# Side-chain swaps in an antibody Fv against a DUF2493 domain-containing protein

A lysine on one strand of the target, a DUF2493 domain-containing protein, pairs with two aspartates of the starting antibody at once. Around it, the heavy variable domain (VH) covers the target's C-terminal strand and nearby helices, while the light variable domain (VL) reaches a polar loop.

Target: MKVIIAGGRDFQDYDTLKLKCNFTLSKSIDVEVVSGTCKGVDLLGERYAKEKDYPVKQFPADWSKGKSAGPIRNKQMAEYADGLIAFWDGKSKGTKNMIDLALSKGLKVQVYNY

Starting design: VH: QVQLVQSGAEVKKPGASVKVSCKASGYTFTLYFMHWVRQAPGQGLEWMGRILPLVGYTKYAPRLQDRVTMTRDTSTSTVYMELSSLRSEDTAVYYCARLTWYGDAYWGQGTTVTVSS VL: DVVMTQSPLSLPVTLGQPASISCKSSQSLQNSRGQSDLNWFQQRPGQSPRRLIYWASVRSSGVPDRFSGSGSGTDFTLKISRVEAEDVGVYYCMQDHKFPYTFGQGTRLEIK

Every structure here is a model, and every verdict on binding comes from a prediction about the interface, with nothing measured. Residues are numbered sequentially along each chain, without an antibody numbering scheme. Binder residues are marked VH or VL, and each mutant is compared with the parent, the best design so far.

Mutant 1. Swapping VH Tyr102 to His in CDR-H3 is favored by the calculation, and this mutant becomes the parent. Both rings lie against target Phe23, Thr24 and Gln110 and hydrogen-bond to Gln110. The differences appear elsewhere: VH Leu54 now meets target Val111, and VH Trp101 rests on target Val109. The smaller ring may let its neighbors settle closer.

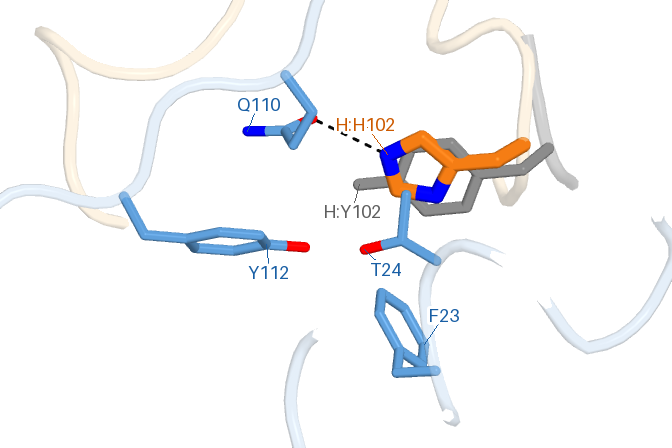
VH Tyr102 to His, with the old side chain in gray, the new one in orange, and target Phe23, Thr24, Gln110 and Tyr112 in blue. Dashes in these pictures mark polar contacts in a single prediction; the text goes by what most predictions agree on, which may be fewer bonds.

Mutant 2. VH Val55 to Ile, in CDR-H2, is predicted to stabilize the complex and is carried forward. Isoleucine keeps valine's contact with target Trp88 and, one carbon larger, also reaches target Lys96. VL Trp55 picks up target Met1, while VH Tyr57 loses its hydrogen bonds to target Lys96 and Asp100 and its packing against Asp100. The added nonpolar contact seems to outweigh those losses.

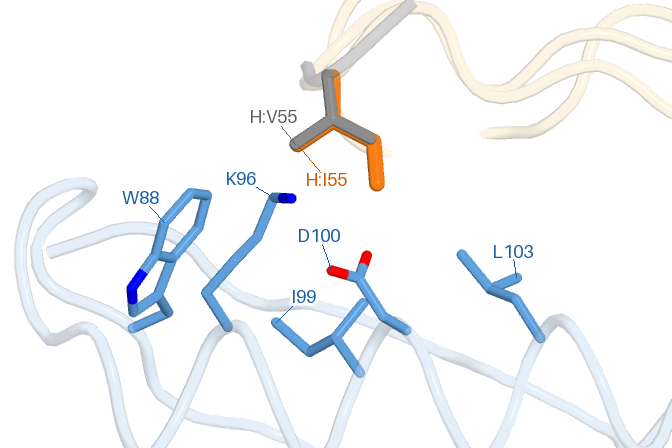
VH Val55 to Ile, with target Trp88, Lys96, Ile99, Asp100 and Leu103.

Mutant 3. With VL Asp37 to Gln, in CDR-L1, the prediction is about the same, and the parent stays. Aspartate forms a salt bridge with target Lys108, which the neutral glutamine only grazes. VL Trp55 also slips away from target Met1 and Ser28. This salt bridge appears dispensable, perhaps because VL Asp96 offers the lysine a second one.

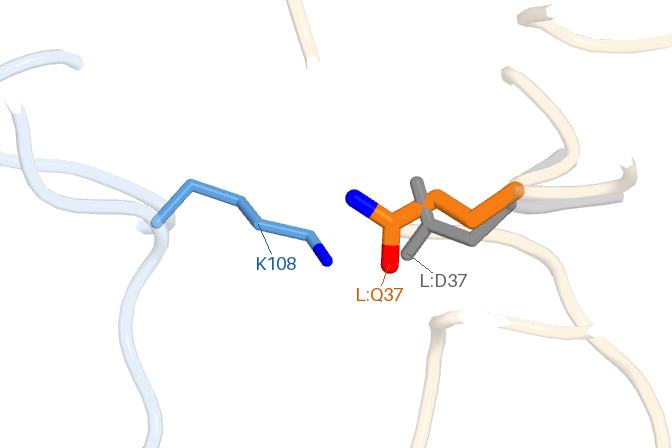
VL Asp37 to Gln, beside target Lys108.

Mutant 4. VL Gln35 to Ser, also in CDR-L1, is strongly disfavored by the calculation. Glutamine hydrogen-bonds to the backbone of target Lys27 and Ile29 and lies along Ser28 and Ile29 in that loop. The mutant cannot be placed reliably on the target, so its contacts are unknown, but serine is probably too short to make the same bonds.

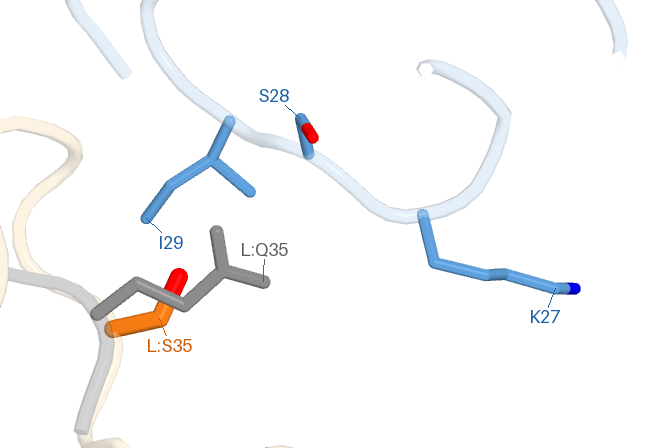
VL Gln35 to Ser, laid onto the parent's pose, with target Lys27, Ser28 and Ile29.

Mutant 5. Changing VH His102 to Tyr, the starting residue, makes little predicted difference, so histidine remains. Tyrosine keeps the contacts with target Phe23 and Thr24 and the hydrogen bond to Gln110, and adds packing against Gln110. VH Tyr57 gains a hydrogen bond to the backbone of target Leu103. Histidine's earlier advantage does not show with VH Ile55 present, so it may depend on context.

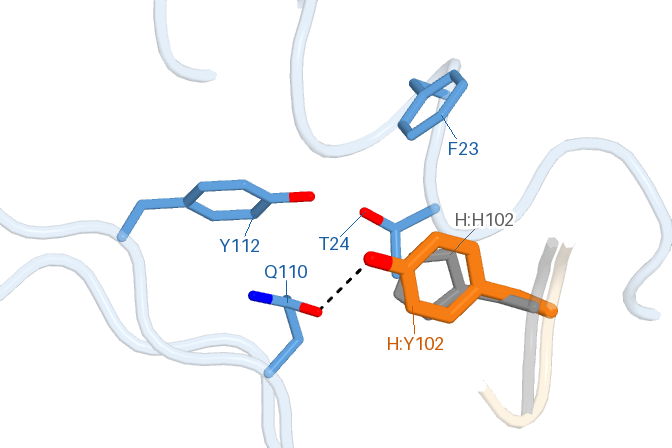
VH His102 to Tyr, with target Phe23, Thr24, Gln110 and Tyr112.

Mutant 6. VL Asp37 to Leu is predicted to destabilize the complex severely. Leucine cannot make the salt bridge to target Lys108, and no dependable pose emerges. Since glutamine is tolerated here, lost charge alone is an unlikely explanation. A branched, nonpolar side chain probably sits poorly beside the lysine's charged tip.

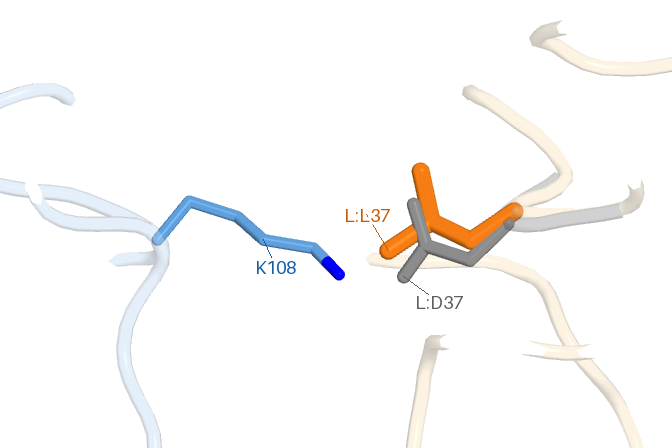
VL Asp37 to Leu, laid onto the parent's pose, with target Lys108.

Mutant 7. The calculation heavily disfavors VL Gln35 to Asp. Glutamine's bonds to the backbone of target Lys27 and Ile29 give way to an uncertain binding geometry. Aspartate is one carbon shorter and has no amide to donate a hydrogen bond. Together with serine, it suggests that polarity is not enough here and that reach matters.

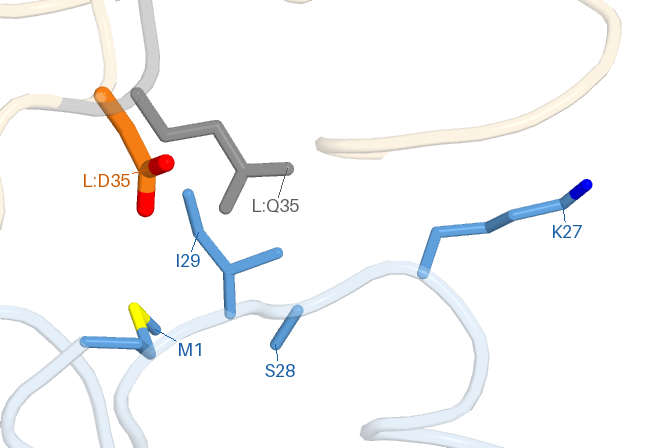
VL Gln35 to Asp, with target Met1, Lys27, Ser28 and Ile29.

Mutant 8. VH Tyr32 to Gln, in CDR-H1, is disfavored by the calculation and is dropped. In the parent, tyrosine only brushes target Phe23 and Gln110, and glutamine retains a faint touch on Gln110. Such light contacts do not explain the result, though the ring may help support the antibody's own loops.

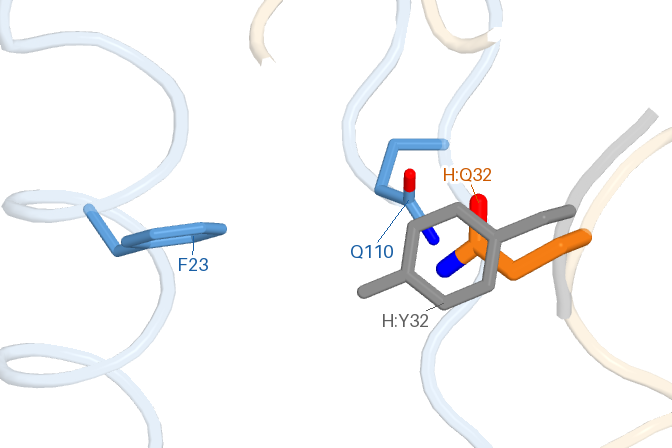
VH Tyr32 to Gln, with target Phe23 and Gln110.

Mutant 9. Swapping VL Val58 to Pro in CDR-L2 is predicted to destabilize the complex, so valine stays. Both residues rest against target Lys27, leaving no explanation in the contacts. Proline restricts the backbone and removes its amide hydrogen, which could strain this loop.

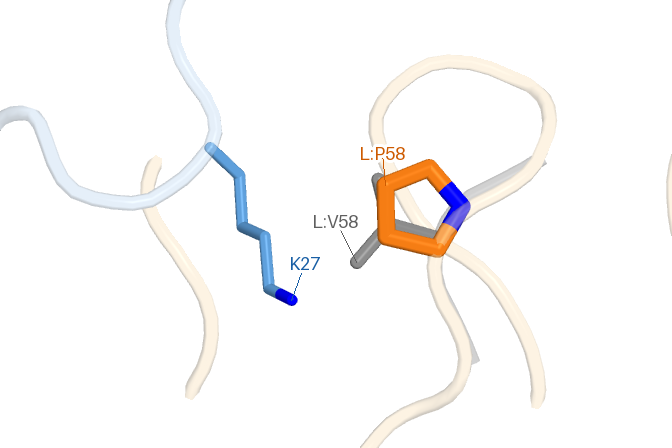
VL Val58 to Pro, beside target Lys27.

Mutant 10. For VH Tyr57 to Val, in CDR-H2, the predicted destabilization is large. Tyrosine lies against Leu103 on a target helix, whereas the valine mutant has no trustworthy placement. The parent already lacks this tyrosine's original hydrogen bonds, so the likelier loss is the ring's broad surface, which valine is too small to replace.

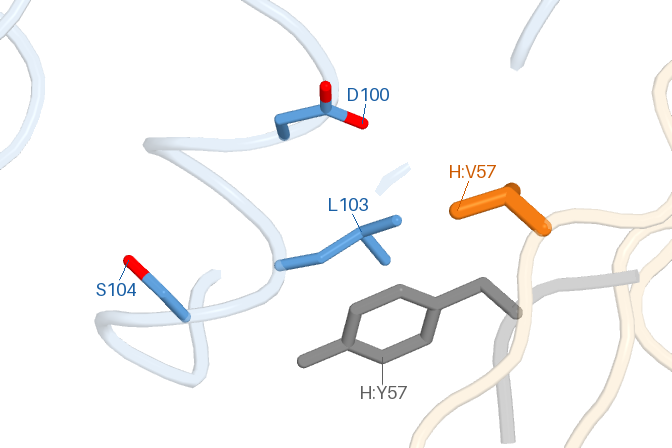
VH Tyr57 to Val, with target Asp100, Leu103 and Ser104.

Mutant 11. VL Phe99 to His, in CDR-L3, is neither favored nor disfavored by the calculation, and the parent is retained. Phenylalanine just skims target Gly106, and histidine makes no consistent contact. There seems to be little interface here for either ring to gain or lose.

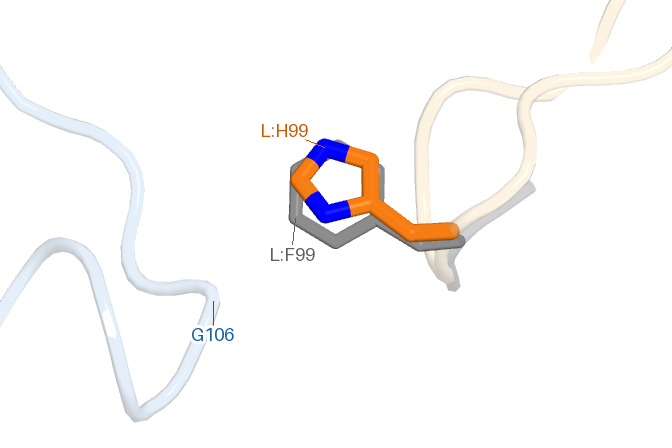
VL Phe99 to His, with target Gly106.

Mutant 12. The calculation favors VH Leu31 to Asp, in CDR-H1, and the swap joins the parent. Both residues hydrogen-bond through their backbone to target Gln110 and lean on target Tyr112. Where leucine simply touches target Asn113, aspartate hydrogen-bonds to its backbone. Elsewhere, VL Trp55 loses its packing against target Ser28. A polar side chain plausibly suits this strand end, where a backbone group is available for bonding.

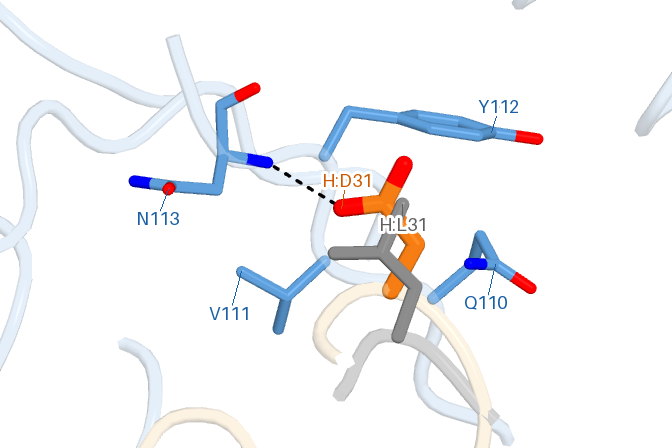
VH Leu31 to Asp, with target Gln110, Val111, Tyr112 and Asn113.

Mutant 13. VH His102 to Leu is sharply disfavored by the calculation. Leucine still covers target Phe23 and Thr24 and touches Gln110, but cannot form histidine's hydrogen bond to Gln110. Histidine and tyrosine both provide that bond and a flat aromatic ring. Leucine removes the two features together, so either or both could account for the drop.

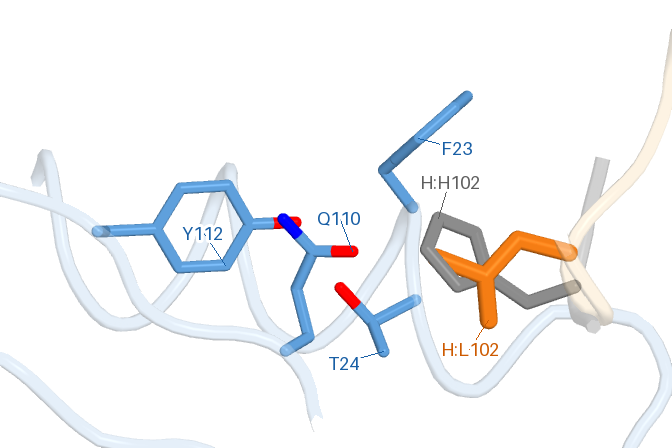
VH His102 to Leu, with target Phe23, Thr24, Gln110 and Tyr112.

Mutant 14. Predicted stability holds roughly steady with VH Thr30 to His, in CDR-H1, and the swap is not kept. Threonine scarcely reaches target Asn113, while histidine presses against it and forms a hydrogen bond. VH Tyr32 also gains packing against target Gln110. The new interactions may only repay the cost of taking polar groups out of water.

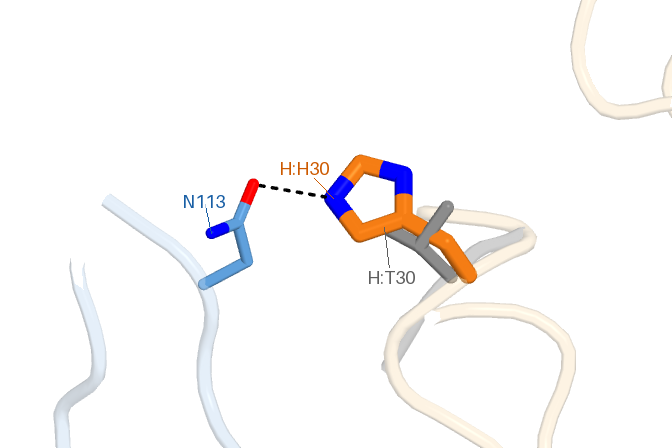
VH Thr30 to His, beside target Asn113.

Mutant 15. VL Trp55 to Asn, in CDR-L2, leaves the prediction essentially unchanged, so tryptophan stays. In this parent it only grazes target Ser28, and asparagine is similarly marginal at target Lys27. VL Asp37 gains packing against target Lys108, while VL Gln35 loses it at Ser28. Despite its size, the tryptophan appears to contribute little.

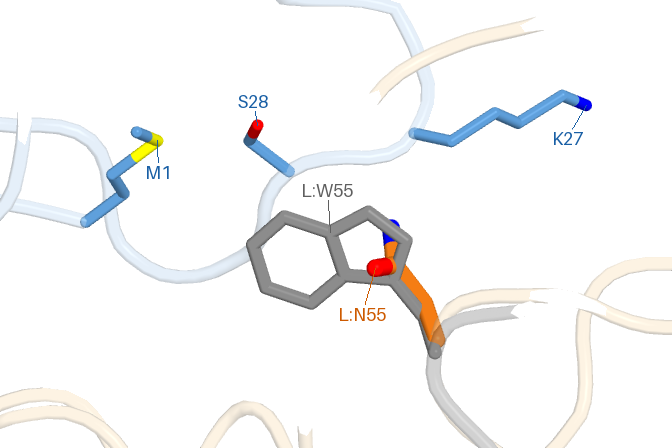
VL Trp55 to Asn, with target Met1, Lys27 and Ser28.

Mutant 16. The calculation is indifferent to VL Tyr54 to Glu, a framework swap, and the parent stands. Glutamate keeps tyrosine's contact with target Lys27 and adds a salt bridge to it. A loop lysine is probably well hydrated already, so pairing it may bring little net benefit.

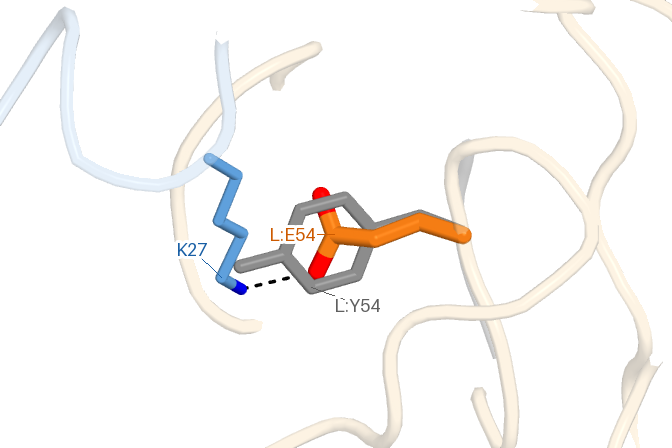
VL Tyr54 to Glu, beside target Lys27.

The best design is mutant 12, which combines VH Tyr102 to His, VH Val55 to Ile and VH Leu31 to Asp with an unchanged VL. The calculation favors it greatly over the start, and its interface is modelled with confidence.

Final design: VH: QVQLVQSGAEVKKPGASVKVSCKASGYTFTDYFMHWVRQAPGQGLEWMGRILPLIGYTKYAPRLQDRVTMTRDTSTSTVYMELSSLRSEDTAVYYCARLTWHGDAYWGQGTTVTVSS VL: DVVMTQSPLSLPVTLGQPASISCKSSQSLQNSRGQSDLNWFQQRPGQSPRRLIYWASVRSSGVPDRFSGSGSGTDFTLKISRVEAEDVGVYYCMQDHKFPYTFGQGTRLEIK

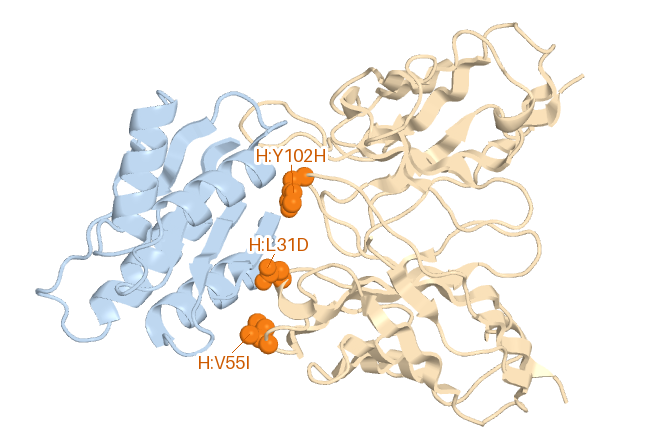
The final complex, with the target in pale blue, the binder in pale orange, and the side chains that differ from the start as orange spheres.

Against this target, the predictions favor a binder that hydrogen-bonds to available backbone and covers the nonpolar patches nearby. In VH, that means aspartate at position 31 for the backbone of target Asn113, isoleucine at 55 against target Trp88 and Lys96, and tyrosine at 57 over target Leu103. At VH 102 they favor a ring that can hydrogen-bond to target Gln110, either histidine or tyrosine. In VL, they favor glutamine at 35, long enough to reach the backbone of target Lys27 and Ile29, and a polar residue at 37, not necessarily charged, beside target Lys108. VH Trp101 and VL Ser32, Arg33 and Asp96 also make close contacts in the model, but no swap tests them.

The predictions argue against shortening VL Gln35, placing leucine at VL 37 or VH 102, giving up the rings at VH 32 or 57, and putting proline at VL 58. An extra hydrogen bond at VH 30 or salt bridge at VL 54 earns no clear predicted gain.